# A minibinder against [Ribosomal protein bS18]-alanine N-acetyltransferase

The target is [Ribosomal protein bS18]-alanine N-acetyltransferase from *Novosphingopyxis*.

Target sequence: MEIIEKSFPAEFGEAWNARQLESMLALPSVDTLLARQDHRLSGFAISRRIFDECELLLIAVDPEFRRMGVGGLLLEHMISQSRDALVAKVFLEMREGNIAQALYSKFGFKPIGRRAQYYRGNDGECHDAVTLAVIL

Starting binder sequence: MLEELLKIVEESKSFEELEEKLFKFLDEHKDASDSELIDLMFGVIDKVQEKYPEVDAFEVIRIFSFHINPN

All structures and binding outcomes described here are computed predictions, not measurements.

## Helices 3 and 4 and their surroundings

The first candidate gives the binder serine in place of both Glu28 and Phe58, glutamine in place of Ile38 and phenylalanine in place of Ile61. When these changes are introduced, predicted binding weakens, and the starting design remains the current lead. The two isoleucines and Phe58 originally cover largely hydrophobic target surface, including Phe44, Leu57 and Leu58. The candidate cannot be placed reliably on the target, and no single change can be blamed.

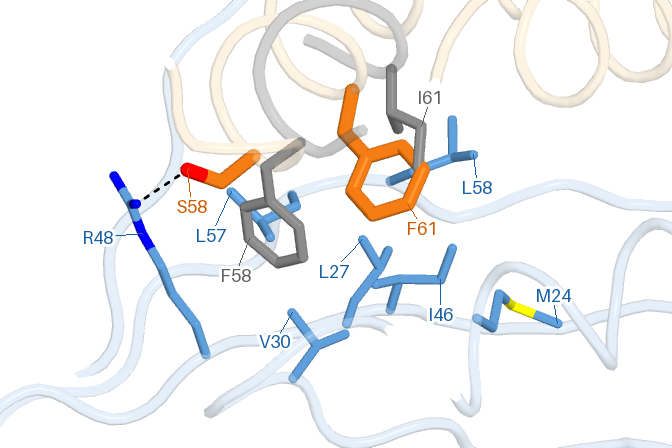
Serine in place of Phe58 and phenylalanine in place of Ile61 near target Leu57 and Leu58, with old side chains gray, new ones orange and target residues blue. Here and below, any dashes link polar atoms that lie close in one sampled model; only those that persist from model to model count as bonds in the text.

Tyrosine in place of Phe58 is evaluated next, and the result is a tighter predicted binder that becomes the current lead. This helix 4 ring still lies against target Arg48 and Leu57, and trades contact with Leu27 and Val30 for a hydrogen bond to Arg48. A hydroxyl plausibly suits a hydrophobic patch with a charged edge.

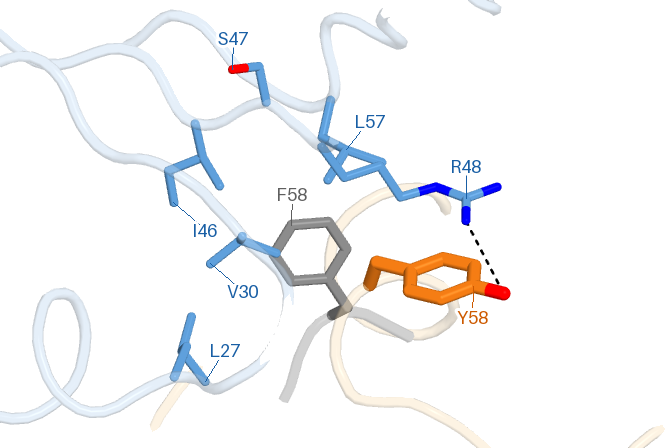
Tyrosine in place of Phe58, beside target Arg48 and Leu57.

Glutamine in place of Met41, together with serine in place of Ala57, pushes modelled binding downward. Met41 in helix 3 rests on target Leu58, which glutamine only grazes, while binder position 57 is peripheral either way. Lost hydrophobic packing is the likelier cause, although the changes are not separated.

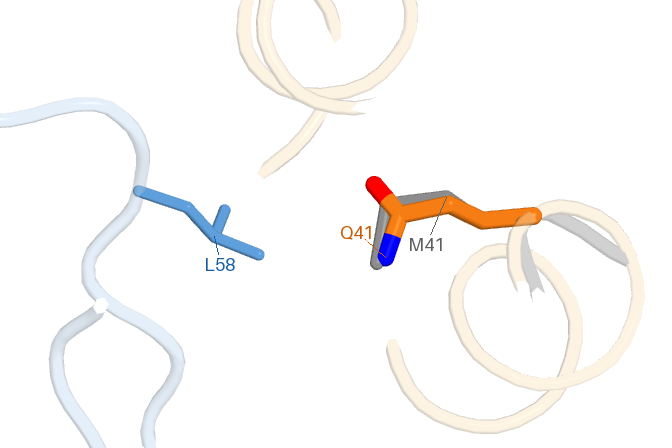
Glutamine in place of Met41, beside target Leu58.

When asparagine is introduced in place of Asp34 in helix 3, computed binding weakens. A salt bridge to target Arg66 gives way to a hydrogen bond with the target's Val61 backbone, and binder Tyr58 loses its hydrogen bond. The neutral amide appears to be a poor substitute for the charge pair.

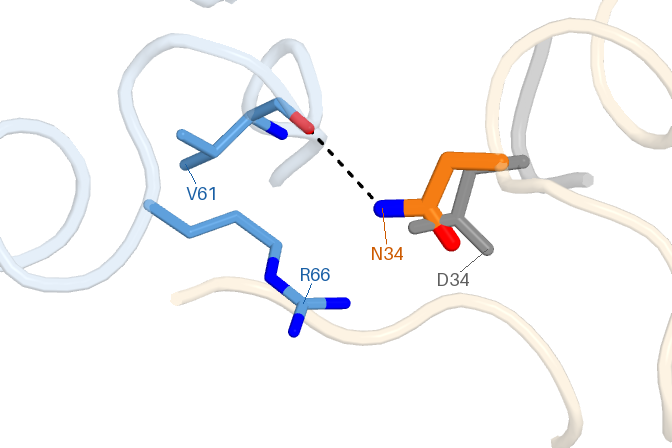
Asparagine in place of Asp34, near target Val61 and Arg66.

Tyrosine in place of Ser65 yields a far looser predicted binder than the current lead. This helix 4 serine hydrogen-bonds to the backbone of target Leu57 and sits against Leu58. The candidate has no dependable bound structure, so crowding by the large ring is only an inference.

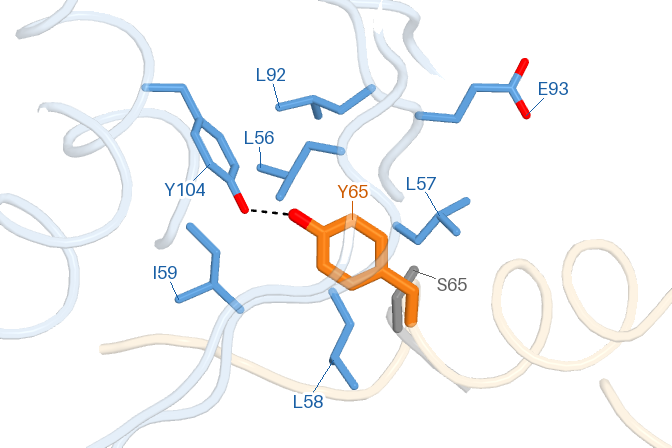
Tyrosine in place of Ser65, near target Leu57 and Leu58.

Asparagine in place of Arg62 lowers predicted binding. Although close to the positive target Arg48, this helix 4 arginine forms a salt bridge with target Glu55 and lies against Glu93. Asparagine hardly reaches the surface, suggesting that the acidic patch favors a long, positive side chain.

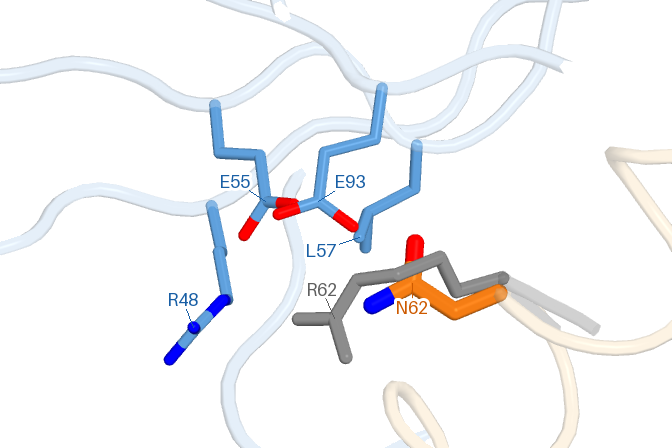
Asparagine in place of Arg62, near target Glu55 and Glu93.

With alanine introduced in place of Ser65, modelled binding is greatly weakened. Contact with target Leu58 survives, but the hydrogen bond to the Leu57 backbone disappears, and contacts shift along helices 2 and 3. Since alanine lacks only the hydroxyl, that bond probably helps to position the binder.

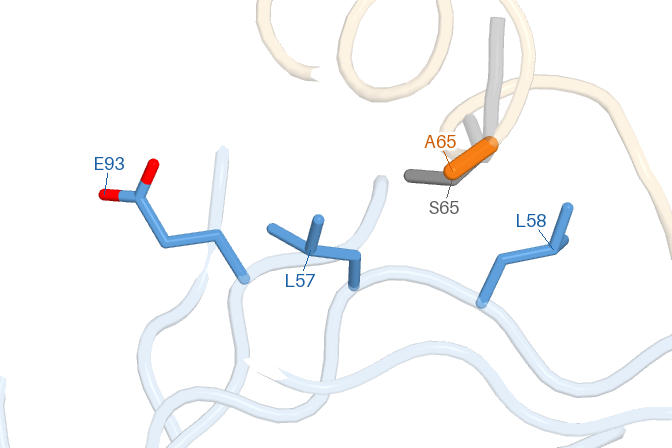
Alanine in place of Ser65, beside target Leu57 and Leu58.

## Helix 2, helix 4 and the tail

The next candidate has histidine in place of Phe23, and it is predicted to bind more tightly, becoming the current lead. Histidine preserves helix 2 packing against target Tyr118 and Tyr119 and adds a hydrogen bond to Tyr118, against which binder Glu19 now also rests. A polar ring seems well matched to tyrosines, which offer both flat faces and hydrogen-bonding groups.

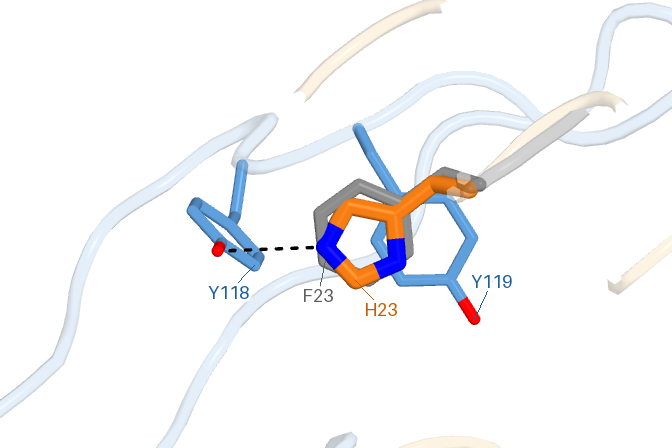
Histidine in place of Phe23, beside target Tyr118 and Tyr119.

Together, valine in place of His23, alanine in place of Arg62, methionine in place of Ile68 and lysine in place of Asn71 drive predicted binding sharply downward. No reliable complex emerges. Valine cannot supply histidine's hydrogen bond, nor alanine the salt bridges to target Glu55 and Glu93. The tail may also contribute, since binder Ile68 previously covers target Leu58.

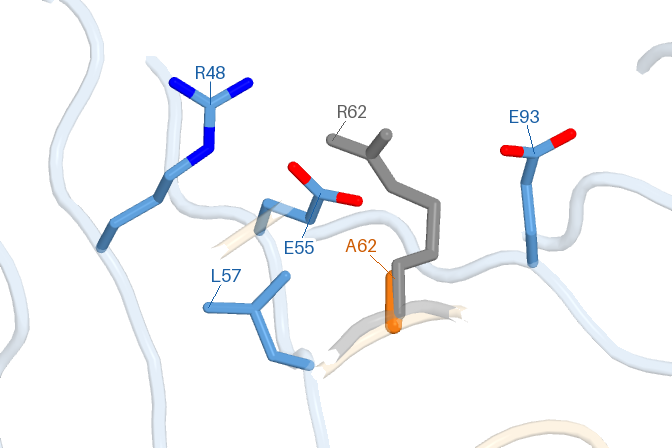
Alanine in place of Arg62, laid onto the earlier design's pose near target Glu55 and Glu93.

When the current lead receives aspartate in place of Glu19, glutamate in place of Asp27, threonine in place of Asp39 and histidine in place of Asn71, computed binding weakens. The shorter Asp19 loses the hydrogen bond to target Tyr118, and Thr39 loses the salt bridge to target Arg19. These losses may outweigh the new hydrogen bond from Glu27 to target Tyr119 and the contact of His71 with target Ile99.

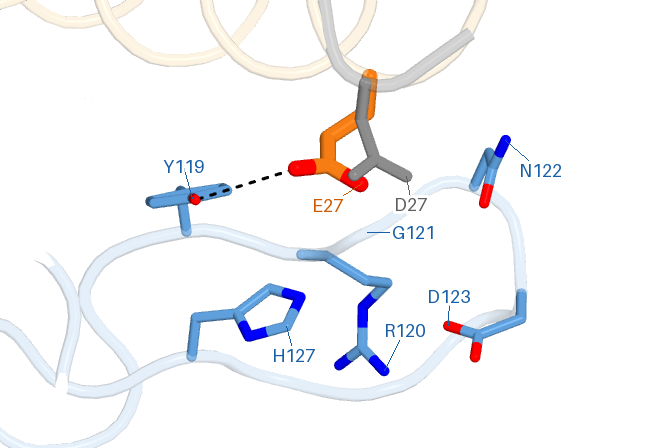
Glutamate in place of Asp27, near target Tyr119, Gly121 and Asn122.

Glutamine in place of Glu20 is evaluated with glutamate in place of Asp27, giving a tighter predicted binder, and both changes are carried forward. Binder position 20, previously without a consistent partner, now bonds to the backbone of target Tyr118 and lies against Tyr119. The longer Glu27 again hydrogen-bonds to target Tyr119. Fuller engagement of the tyrosine pair probably explains the gain, but neither change is tested alone.

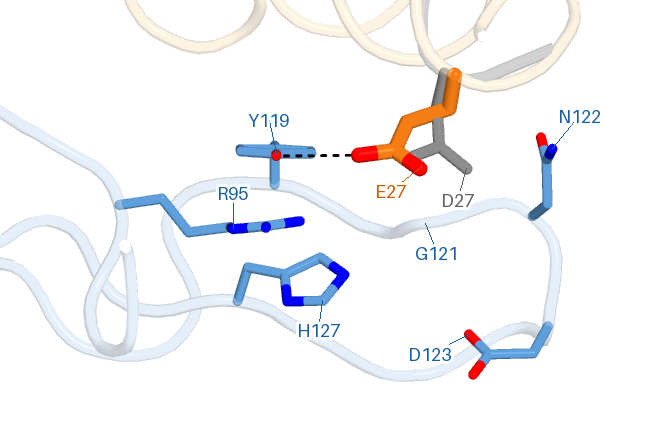
Glutamate in place of Asp27, near target Tyr119, Asn122 and His127.

Asparagine in place of Arg62, combined with arginine in place of Ser65, sends modelled binding far lower. Arg65 takes over the pairing with target Glu55, adds one with Glu93 and still bonds to the Leu57 backbone. However, binder Ile61 loses contact with target Ile46 and Leu58, and binder Ile68 with target Ala60. Asn62 is already unfavorable alone, and the bulk of Arg65 may compound this by displacing neighboring side chains.

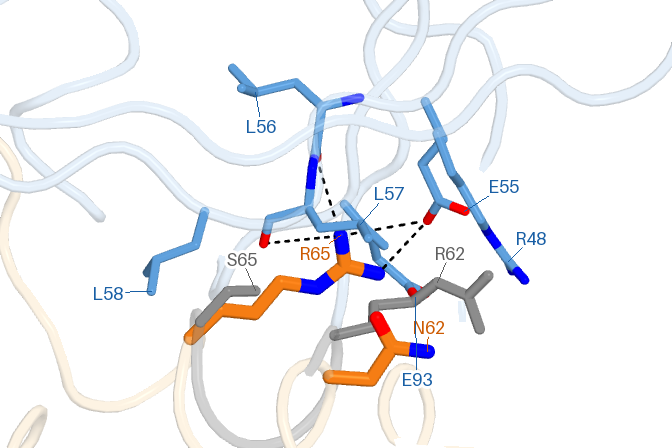
Arginine in place of Ser65 and asparagine in place of Arg62, near target Glu55, Leu57 and Glu93.

## Helix 3 and the wider binding face

When valine is introduced in place of Ile38, predicted binding is essentially unchanged, and the current lead stands. Valine keeps the contact with target Phe44 and also meets Trp16, so either branched hydrophobic residue appears adequate.

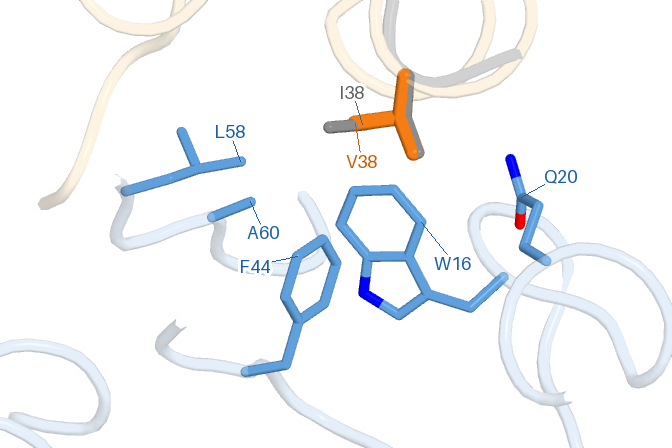
Valine in place of Ile38, near target Trp16 and Phe44.

The candidate with asparagine in place of Ser35 is expected to bind about as tightly as the current lead and is not adopted. Both residues hydrogen-bond to the target's Ala15 backbone and Gln20, which may explain the tolerance.

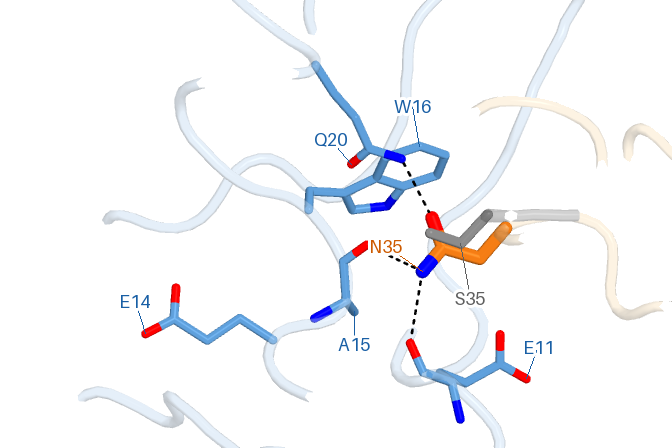
Asparagine in place of Ser35, near target Ala15 and Gln20.

Tyrosine in place of His23, aspartate in place of Glu28, leucine in place of Asp34 and isoleucine in place of Pro70 together push computed binding steeply downward. Tyr23 leaves the tyrosine pair for target Arg95, Asp28 loses touch with target Asn122, and Leu34 gives up the salt bridge to target Arg66. Leu34 gains hydrophobic contacts around target Phe44, as does Ile70 around target Leu103, but these apparently fail to compensate. The individual effects are unresolved.

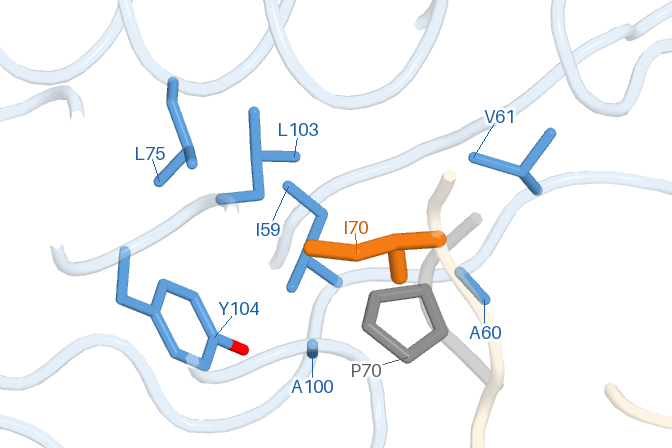
Isoleucine in place of Pro70, near target Ile59, Ala100 and Leu103.

When glutamine in place of Glu19 and phenylalanine in place of Tyr58 are introduced, predicted binding weakens greatly. Gln19 keeps its contacts with target Tyr118, whereas Phe58 cannot hydrogen-bond to target Arg48. This fits the earlier preference for tyrosine, but binder His23 and Ser35 also lose hydrogen bonds, so the missing hydroxyl may not explain the whole drop.

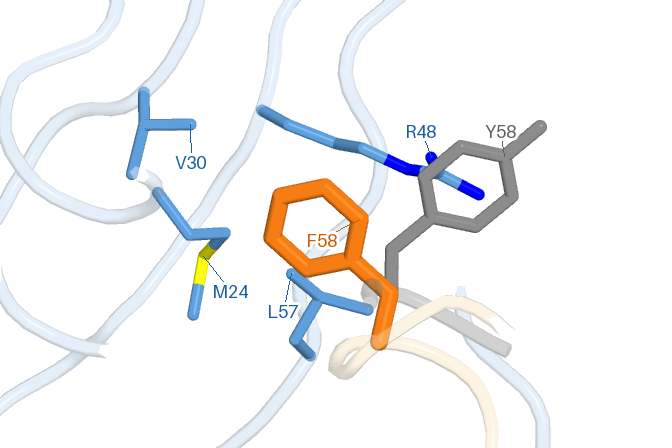
Phenylalanine in place of Tyr58, near target Val30, Arg48 and Leu57.

Tyrosine in place of Ser65, now evaluated in the current lead, again gives a far looser predicted binder. The ring lies along target Leu57 to Ile59 and bonds to Tyr104, but the backbone hydrogen bond is lost, and binder Arg62 and Phe66 no longer pack against target Glu93. Taken together, the substitutions here suggest a need for both small size and hydrogen bonding.

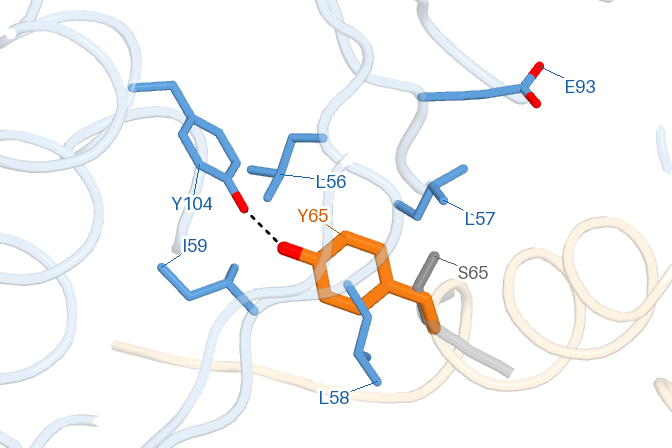
Tyrosine in place of Ser65, near target Leu57, Ile59 and Tyr104.

Aspartate in place of both Ser33 and Asn69, with asparagine in place of Ser35 and valine in place of Ile38, pushes modelled binding upward, and this candidate becomes the current lead. Asp69 in the tail gains a salt bridge to target Arg67, and Asp33 newly meets target Pro63. Asn35 rests on target Trp16 and Pro63 without serine's hydrogen bonds, while Val38 stays against target Phe44. Because Asn35 and Val38 are each neutral alone, the aspartates or the combination probably account for the gain.

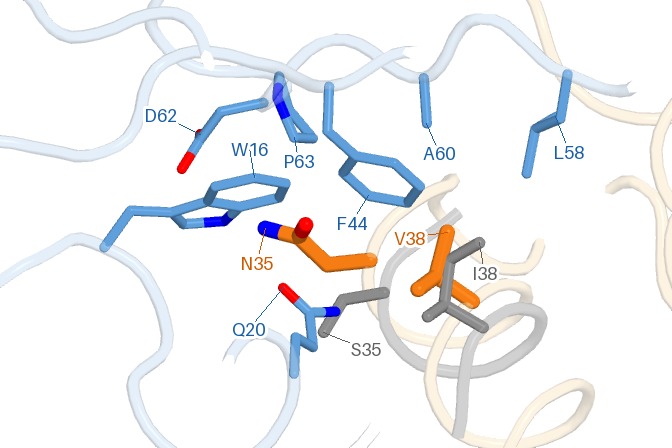
Asparagine in place of Ser35 and valine in place of Ile38, near target Trp16, Phe44 and Pro63.

When methionine is introduced in place of binder Gln20, predicted binding is essentially unchanged, and glutamine is retained. Methionine lies against target Tyr118 and Tyr119, and the added packing may offset the lost hydrogen bond to the Tyr118 backbone.

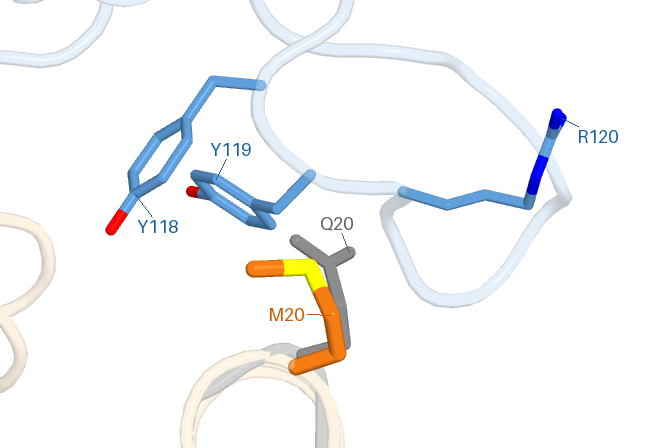
Methionine in place of binder Gln20, beside target Tyr118 and Tyr119.

## The whole interface

The best design overall carries Gln20, His23, Glu27, Asp33, Asn35, Val38, Tyr58 and Asp69. It is predicted to bind far better than the starting design, and its interface is modelled with confidence.

Final binder sequence: MLEELLKIVEESKSFEELEQKLHKFLEEHKDADDNELVDLMFGVIDKVQEKYPEVDAYEVIRIFSFHIDPN

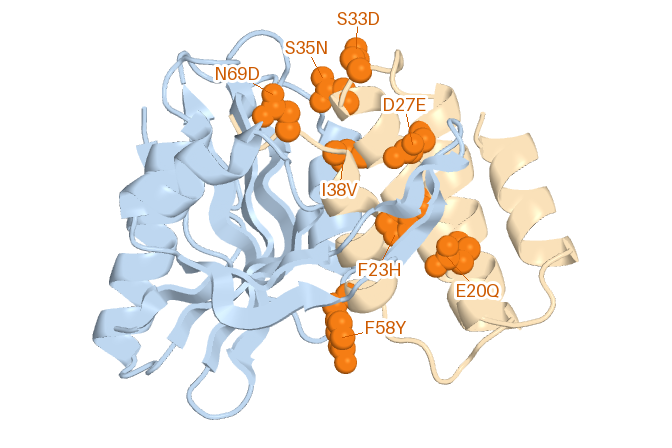
The final complex, with the target pale blue, the binder pale orange and side chains that differ from the start shown as orange spheres.

On helix 4, the predictions favor a small hydroxyl at position 65 for the target's Leu57 backbone, tyrosine at 58 for target Arg48, and arginine at 62 for target Glu55 and Glu93. On helix 2, they favor side chains that both pack against and hydrogen-bond to target Tyr118 and Tyr119, most clearly histidine at 23, supported by Glu19, Gln20 and Glu27.

The favored design also keeps hydrophobic residues at binder positions 38, 41, 42, 61, 66, 68 and 70, several of them around target Leu58, although only position 38 is varied alone. Aspartate is preferred to asparagine at 34, and aspartates at 39 and 69 pair with target Arg19 and Arg67. The predictions argue against enlarging Ser65 or removing its hydroxyl, neutralizing Arg62, or putting polar residues in the hydrophobic center. New contacts often fail to improve predicted binding when they come at the expense of established ones.